# Mutating an antibody Fv against a DUF4177 protein

The target is a DUF4177 domain-containing protein from Chloroflexota.

Target sequence: MSSSPQWEYLTVLVAPEILDYKELHPKAVNGQELQNWKKLDLNTFLGQLGANHWEMTGTISISVDESRAGTSYLFFKRIMS

Starting Fv, with heavy (HC) and light (LC) chains each numbered sequentially: VH: QVQLVQSGAEVKKPGSSVKVSCKASGGTVKTYEISWVRQAPGQGLEWMGWILFRSGSTNYAQKFQGRVIITADESSNTAYMELNSLKSEDTAVYYCAKEVYVPSEEYDWLYVYVLDIWGQGTMVTVSS VL: DIVLTQTPLSLPVSLGDQASISCRSSQSDLILNPNELLHWYLQKPGQSPKLLIYKLSNRASGVPDRFSGSGSGTDFTLKISRVEAEDLGVYFCSQGSALKAATFGAGTKLELK

Folding the sequences together gives this model.
Amino acid sequence: MSSSPQWEYLTVLVAPEILDYKELHPKAVNGQELQNWKKLDLNTFLGQLGANHWEMTGTISISVDESRAGTSYLFFKRIMS
Amino acid sequence: QVQLVQSGAEVKKPGSSVKVSCKASGGTVKTYEISWVRQAPGQGLEWMGWILFRSGSTNYAQKFQGRVIITADESSNTAYMELNSLKSEDTAVYYCAKEVYVPSEEYDWLYVYVLDIWGQGTMVTVSS
Amino acid sequence: DIVLTQTPLSLPVSLGDQASISCRSSQSDLILNPNELLHWYLQKPGQSPKLLIYKLSNRASGVPDRFSGSGSGTDFTLKISRVEAEDLGVYFCSQGSALKAATFGAGTKLELK
Repeated sequence: MSSSPQWEYLTVLVAPEILDYKELHPKAVNGQELQNWKKLDLNTFLGQLGANHWEMTGTISISVDESRAGTSYLFFKRIMS
Repeated sequence: QVQLVQSGAEVKKPGSSVKVSCKASGGTVKTYEISWVRQAPGQGLEWMGWILFRSGSTNYAQKFQGRVIITADESSNTAYMELNSLKSEDTAVYYCAKEVYVPSEEYDWLYVYVLDIWGQGTMVTVSS
Repeated sequence: DIVLTQTPLSLPVSLGDQASISCRSSQSDLILNPNELLHWYLQKPGQSPKLLIYKLSNRASGVPDRFSGSGSGTDFTLKISRVEAEDLGVYFCSQGSALKAATFGAGTKLELK
């Protein structure tokens, strides 16, 4: 008999800063805005999620209008303990 | 209670390599995450890197990137740290330490890592 | 990179004294409150380091209540209300980063006058 892992999921909203559309920042996690998100480096944030065993499993891009270009959801999973 | 037992002291020549073992025993542990930390004589503590036993994933301090190789054997609960191209300044006590995860009070999706259990240390002396 | 500056580097005491050790961080990585990343270790002579205080103020198992940690932002303090002989050794503060790297202070040696 094998046990199947149970997964927990995390949703990250990434968005550009309006005045600096060259870079994406992690704006919110599970619908909750991160403090000082415009100063957060996306690669550093992803490194911290990886160190917490979060694995990216998918993305959804949002292209509602030009003012939101680059806004995306990133989805992560982790084995529940 | 988990214990970490390291291999014995070594004397090495410059330019050679050393491989230190760290065996975890006792307690109930599904997956180990082991960090390596060194301490030169009379000096402070310097983190070298870590490994997750299950996947073999590693992360190395920038200073040691390219010279350190950390490996693990999940079946024996043993981690290994190999340091190549040894220099006299690599003379130090090398510790392994087990990380423990404590939940963040601010974000329930993050854990804080703490080095809770330490091995006894392995003295590596590099001299001509 | 995080730099941790401990003061003093040597702290001579008499048994029964109150002792205070400072740790100042150059900064911390940036999702978590620095308080949650700040830990203290004690290394007694001839021994491995042992966890003393984690997440600023939480005592590890078996650590007596004469030890307390406090601070905020970049300035952190470990206090011992009444030093006992078993408390002698080198105290290290430690702070993590986004990549699980640990940074250690240079240490404070608590020793008898």

All structures and binding effects described here are computed predictions, not measurements.

## Design 1: LC p.Ile31Leu/p.Lys100Arg

Predicted binding is improved, making this double mutant the current lead. In CDR-L1, LC Leu31 keeps isoleucine's contact with target Phe45 but leaves target Gln48. In CDR-L3, LC Arg100 rests against target Ala51 as lysine did and adds a hydrogen bond to its backbone. Arginine's longer reach may offset the contacts HC Tyr113 loses with target Ala51 and Asn52, though neither mutation is tested alone.

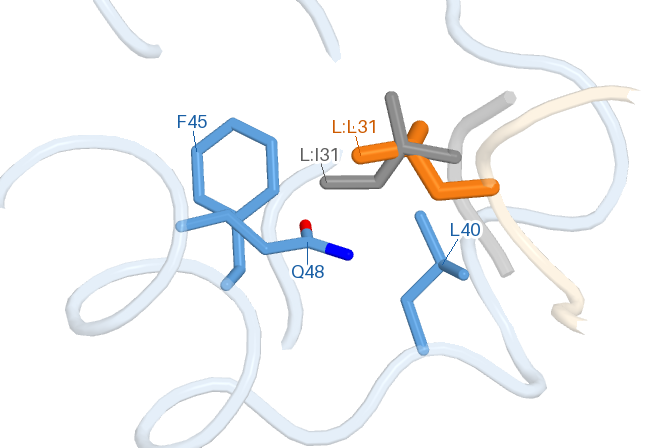
LC p.Ile31Leu with target Leu40, Phe45 and Gln48, showing the old side chain in gray, the new in orange and target residues in blue. In every panel, a dashed line is a polar contact in that particular model; the text counts only contacts that most of the models share.

## Design 2: HC p.Asp108Pro/p.Tyr111Asp / LC p.Ala98Leu/p.Leu99Glu

This design comes out ahead in the prediction, and all four mutations carry forward. In CDR-H3, HC Asp111 keeps the backbone hydrogen bond to target Asn52 and replaces tyrosine's packing against target Arg78 with a salt bridge. LC Glu99 trades contact with target Gly47 for a hydrogen bond to target Gln48, which LC Leu98 touches as alanine did. HC position 108 still makes no steady contact.

Elsewhere, HC Tyr107 gains a hydrogen bond to the target's Gln35 backbone and LC Leu31 reaches target Leu34, while HC Trp109 loses its backbone bond to target Arg78. Better polar pairing plausibly contributes to the gain.

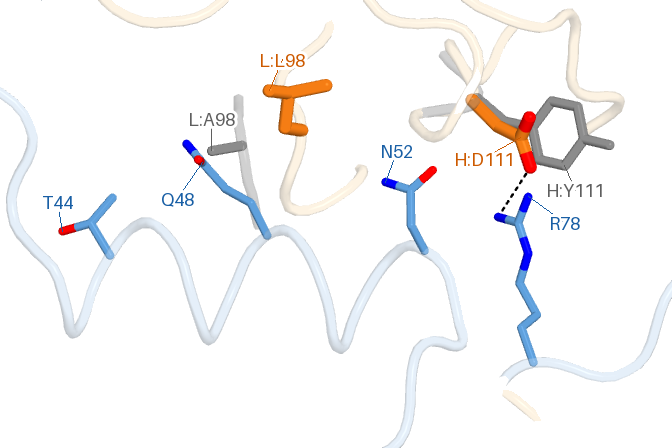
HC p.Tyr111Asp / LC p.Ala98Leu with target Thr44, Gln48, Asn52 and Arg78.

## Design 3: HC p.Leu52Ser / LC p.Asp29Leu

The pair ranks far lower than the current lead. Beforehand, HC Leu52 in CDR-H2 only grazes target His53, as LC Asp29 does target Gln48. The variant cannot be placed reliably on the target, and such light contacts do not explain so large a drop.

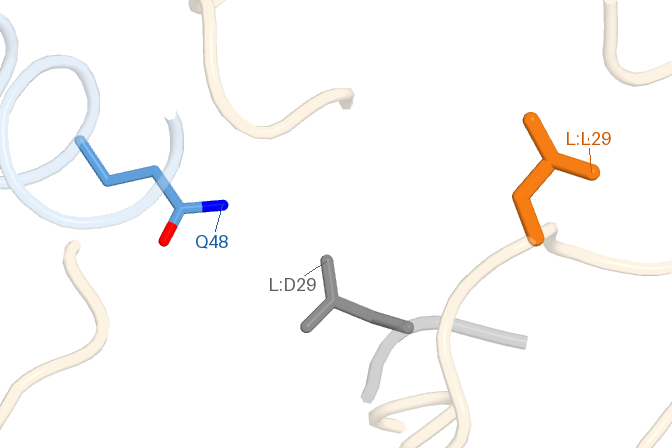
LC p.Asp29Leu with target Gln48, overlaid on the earlier design's pose.

## Design 4: HC p.Tyr107Phe/p.Leu110Met / LC p.Leu30Val/p.Leu98Thr

Predicted binding is sharply reduced, and no dependable bound structure emerges. In the current lead, HC Tyr107 lies against target Gln32 and Leu34 and bonds to the Gln35 backbone. HC Leu110 meets target Asn52, LC Leu98 meets target Gln48, and LC Leu30 brushes the target around Asn36. Losing the tyrosine hydroxyl or shortening the LC side chains could each be costly.

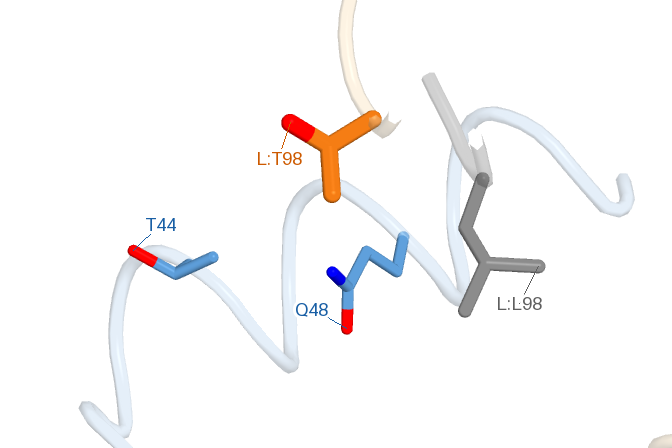
LC p.Leu98Thr with target Thr44 and Gln48, overlaid on the earlier design's pose.

## Design 5: HC p.Glu106Arg/p.Tyr107Phe/p.Asp111Tyr/p.Tyr113Ser

These CDR-H3 mutations come out far behind in the prediction, with the binding geometry uncertain. They remove the HC Asp111 charge that pairs with target Arg78, the HC Tyr107 hydroxyl, and the HC Tyr113 side chain that bonds to the target's Ala51 backbone. They also reverse a charge near target Gln32 and Gln35. The combined loss of polar partners is a likely cause.

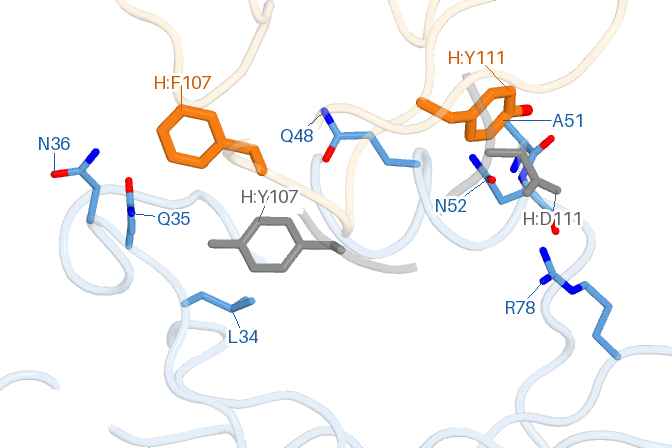
HC p.Tyr107Phe/p.Asp111Tyr overlaid on the earlier design's pose, with target residues including Leu34, Gln35, Asn52 and Arg78.

## Design 6: LC p.Asn33Pro/p.Asn35Ser

Predicted binding is essentially unchanged, so the current lead stays. Neither CDR-L1 position holds a steady target contact before or after, which may explain the tolerance. LC Leu31 loses its contact with target Leu40 at no evident cost.

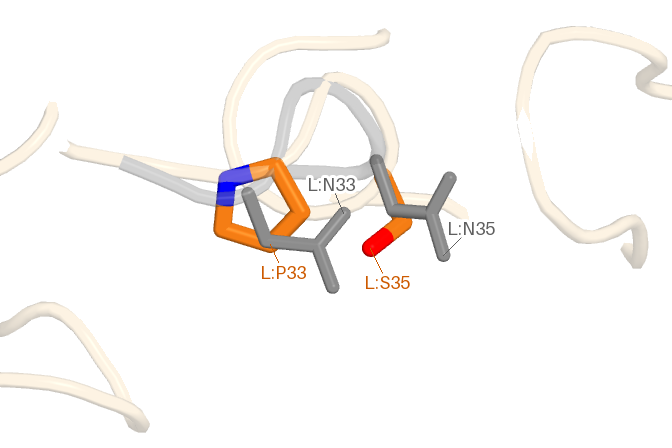
LC p.Asn33Pro/p.Asn35Ser, with no target residue near enough to draw.

## Design 7: HC p.Glu33Gln/p.Glu106Gln

With both glutamates turned to glutamine, the design ranks far lower and has no trustworthy placement. In the current lead, HC Glu33 in CDR-H1 hydrogen-bonds to target His53, while HC Glu106 skims target Gln32 and Gln35. Glutamine preserves size and can still form hydrogen bonds, so negative charge probably matters at one or both positions.

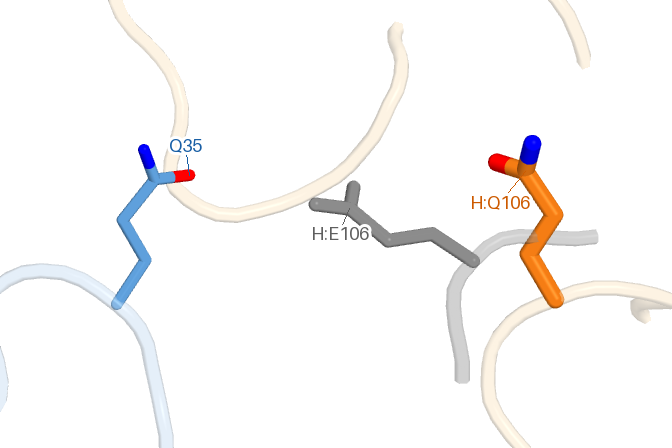
HC p.Glu106Gln with target Gln35.

## Design 8: HC p.Glu33Asp/p.Leu52Ser

This combination falls far behind in the prediction, leaving no reliable complex to inspect. Both original residues sit by target His53. Aspartate keeps the charge but may be too short for the hydrogen bond, and serine removes nonpolar bulk. HC p.Leu52Ser also appears in design 3, which casts suspicion on it without isolating it.

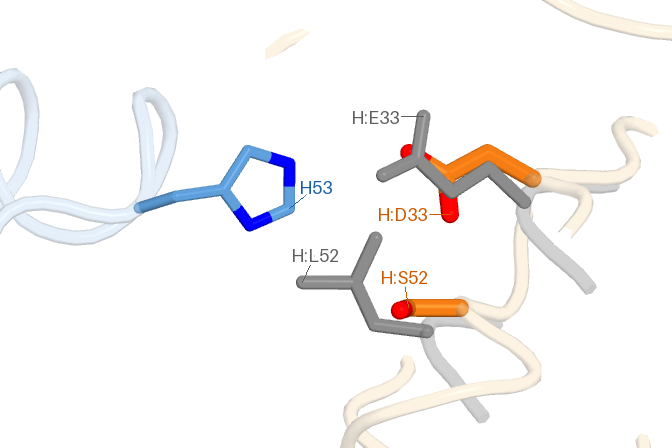
HC p.Glu33Asp/p.Leu52Ser with target His53, overlaid on the earlier design's pose.

## Design 9: LC p.Leu30Thr/p.Leu31Ile

Predicted binding is greatly reduced. LC Leu31 nestles against target Leu34, Leu40 and Phe45, whereas the restored isoleucine reaches only the last two. LC Thr30 gives up leucine's faint contacts, and HC Tyr107 loses its bond to the target's Gln35 backbone. Both new side chains branch close to the backbone, which may fit this hydrophobic patch less well.

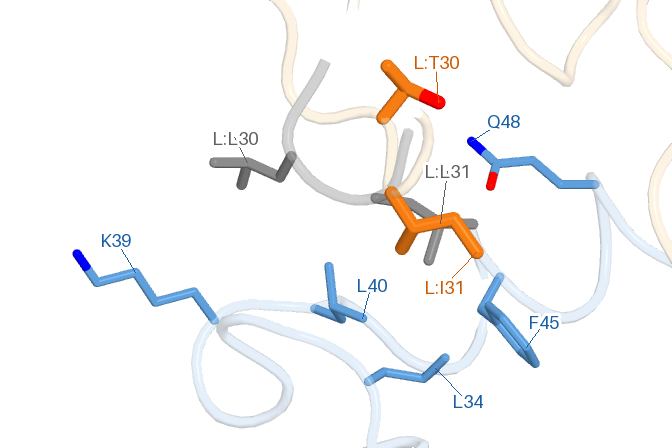
LC p.Leu30Thr/p.Leu31Ile with target Leu34, Lys39, Leu40, Phe45 and Gln48.

## Design 10: HC p.Arg54Gly / LC p.Leu31Tyr

This variant ranks far lower, and its position on the target is unresolved. Tyrosine may be too bulky where LC Leu31 meets target Leu34, Leu40 and Phe45. HC Arg54 has no steady target contact, but glycine there could loosen CDR-H2.

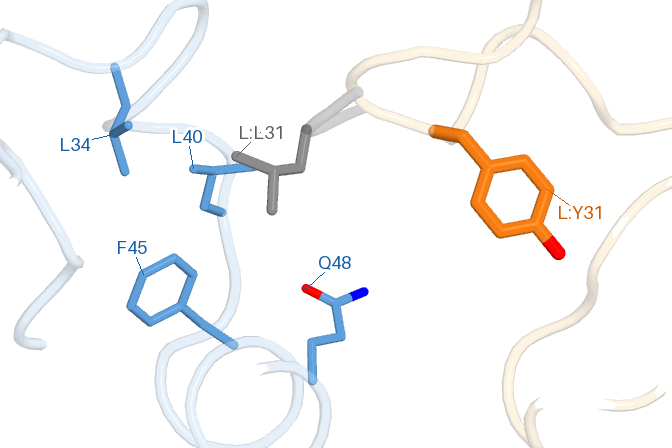
LC p.Leu31Tyr with target Leu34, Leu40, Phe45 and Gln48, overlaid on the earlier design's pose.

## Design 11: HC p.Val100Arg/p.Tyr101Pro

Predicted binding is improved, and this design becomes the current lead. Neither CDR-H3 position contacts the target steadily before or after, since HC Tyr101 has already lost its starting hydrogen bond to target His53. The new interaction lies elsewhere, a hydrogen bond from the LC Leu30 backbone to target Asn36. Proline might stiffen CDR-H3 in a useful shape, but the local contacts do not explain the gain.

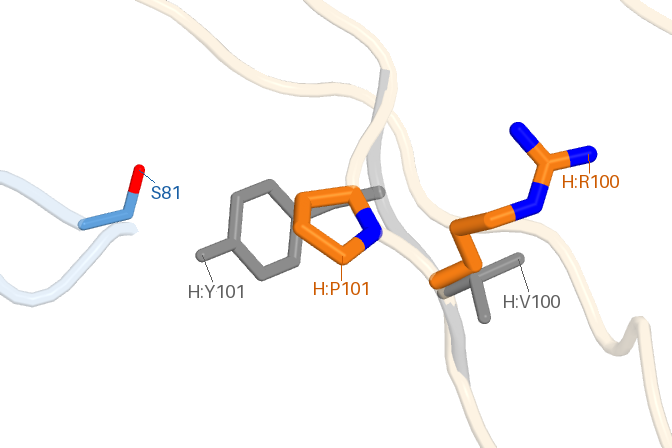
HC p.Val100Arg/p.Tyr101Pro with target Ser81.

## Design 12: LC p.Asn33Pro/p.Leu56Gly

The pair ranks about level with the current lead and is not kept. LC position 33 and position 56, in CDR-L2, remain without steady target contacts. LC Leu30 settles against target Lys39 and Leu40 as LC Leu31 leaves the latter, perhaps an even exchange.

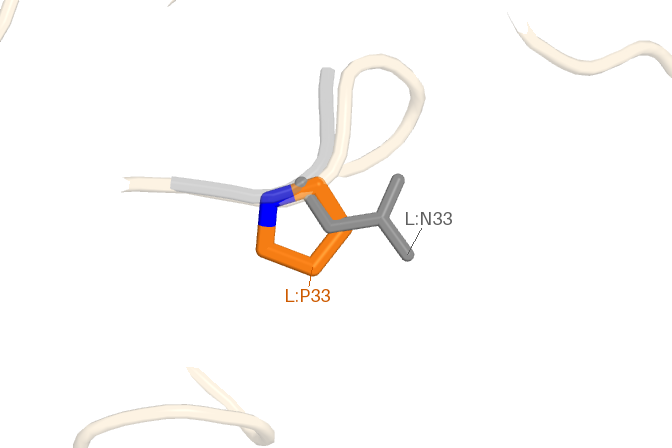
LC p.Asn33Pro, with no target residue near enough to draw.

## Design 13: HC p.Glu106Ser/p.Leu110Asn / LC p.Leu98Thr/p.Glu99Gln

In the prediction, this set comes out far behind. HC Asn110 gains packing against target Gln48 and Asn52, and LC Thr98 adds target Thr44. However, LC Gln99 touches target Gly47 instead of bonding to Gln48, and HC Ser106 loses glutamate's faint contacts. Although unmutated, HC Tyr107 lets go of target Gln32, Leu34 and Gln35. The added packing apparently cannot repay these losses.

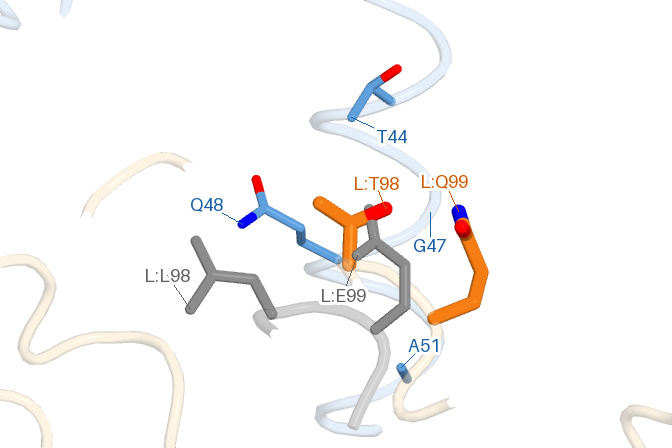
LC p.Leu98Thr/p.Glu99Gln with target Thr44, Gly47, Gln48 and Ala51.

## Design 14: HC p.Glu106Tyr/p.Trp109Val / LC p.Leu30Ser/p.Leu98Tyr

Predicted binding is heavily reduced, with no convincing bound arrangement. In the current lead, HC Trp109 sits among target Leu10, Val29, Leu34, Phe45 and Leu49, and its backbone bonds to target Trp54. Valine is probably too small to span this hydrophobic cluster. The other mutations, near target Gln35, Asn36 and Gln48, may share the blame.

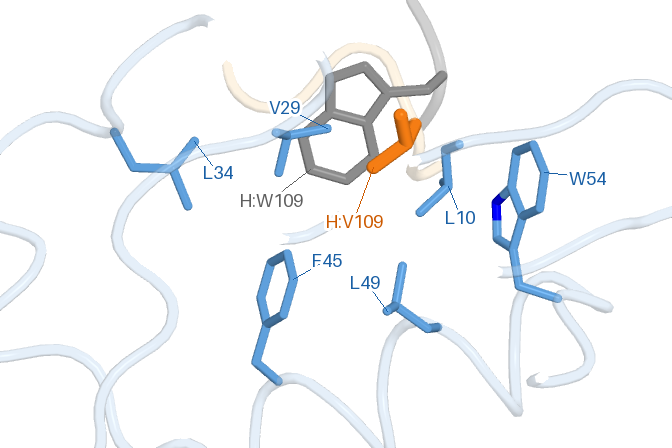
HC p.Trp109Val with target Leu10, Val29, Leu34, Phe45, Leu49 and Trp54, overlaid on the earlier design's pose.

## Design 15: HC p.Tyr107His / LC p.Leu98Thr

This double mutant ranks lower than the current lead. HC His107 merely grazes target Leu34, suggesting that the smaller ring cannot reproduce tyrosine's hold on that loop. LC Thr98 gains a hydrogen bond to target Gln48, but LC Glu99 loses its own, and the bond between LC Leu30 and target Asn36 disappears.

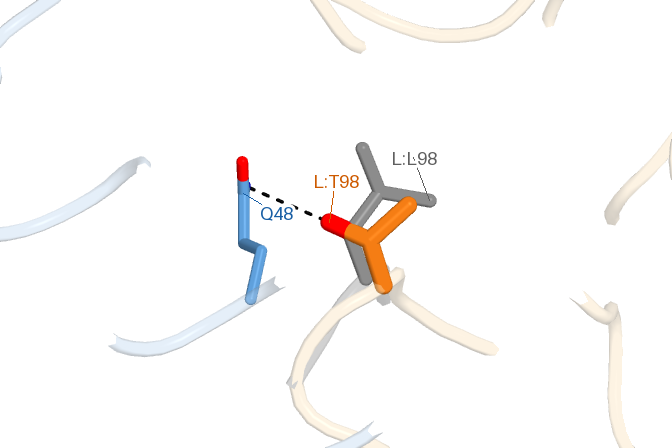
LC p.Leu98Thr with target Gln48.

## What this target wants from a binder

Design 11 is the overall best, carrying HC p.Val100Arg/p.Tyr101Pro/p.Asp108Pro/p.Tyr111Asp and LC p.Ile31Leu/p.Ala98Leu/p.Leu99Glu/p.Lys100Arg. It ranks far higher than the start, and its interface is predicted with moderate confidence.

Final sequence: VH: QVQLVQSGAEVKKPGSSVKVSCKASGGTVKTYEISWVRQAPGQGLEWMGWILFRSGSTNYAQKFQGRVIITADESSNTAYMELNSLKSEDTAVYYCAKERPVPSEEYPWLDVYVLDIWGQGTMVTVSS VL: DIVLTQTPLSLPVSLGDQASISCRSSQSDLLLNPNELLHWYLQKPGQSPKLLIYKLSNRASGVPDRFSGSGSGTDFTLKISRVEAEDLGVYFCSQGSLERAATFGAGTKLELK

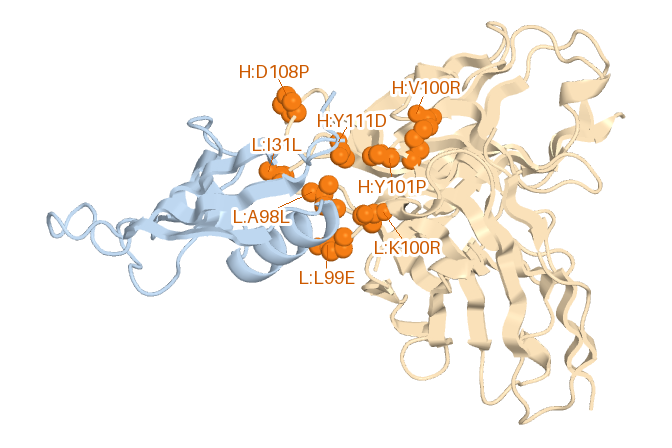
The whole final complex, with the target pale blue, the binder pale orange and side chains that differ from the start as orange spheres.

Because every design combines mutations, preferences at single positions are inferences. The predictions favor a large aromatic at HC Trp109 for the target's hydrophobic cluster, leucine at LC position 31 beside target Phe45, and a ring that both packs and hydrogen-bonds at HC Tyr107.

Around this core they favor matched polar partners: HC Asp111 for target Arg78, HC Glu33 for target His53, LC Glu99 for target Gln48, and LC Arg100 for target His53 and the Ala51 backbone. They also favor keeping HC Leu52, LC Leu30 and LC Leu98 beside target His53, Asn36 and Gln48, respectively.

The changes to avoid are those recurring in lower-ranked designs: shrinking the contact aromatics, replacing the interface leucines, and removing acidic side chains, including the lightly engaged HC Glu106. Positions without steady contacts, such as LC 33, 35 and 56, appear to allow more freedom.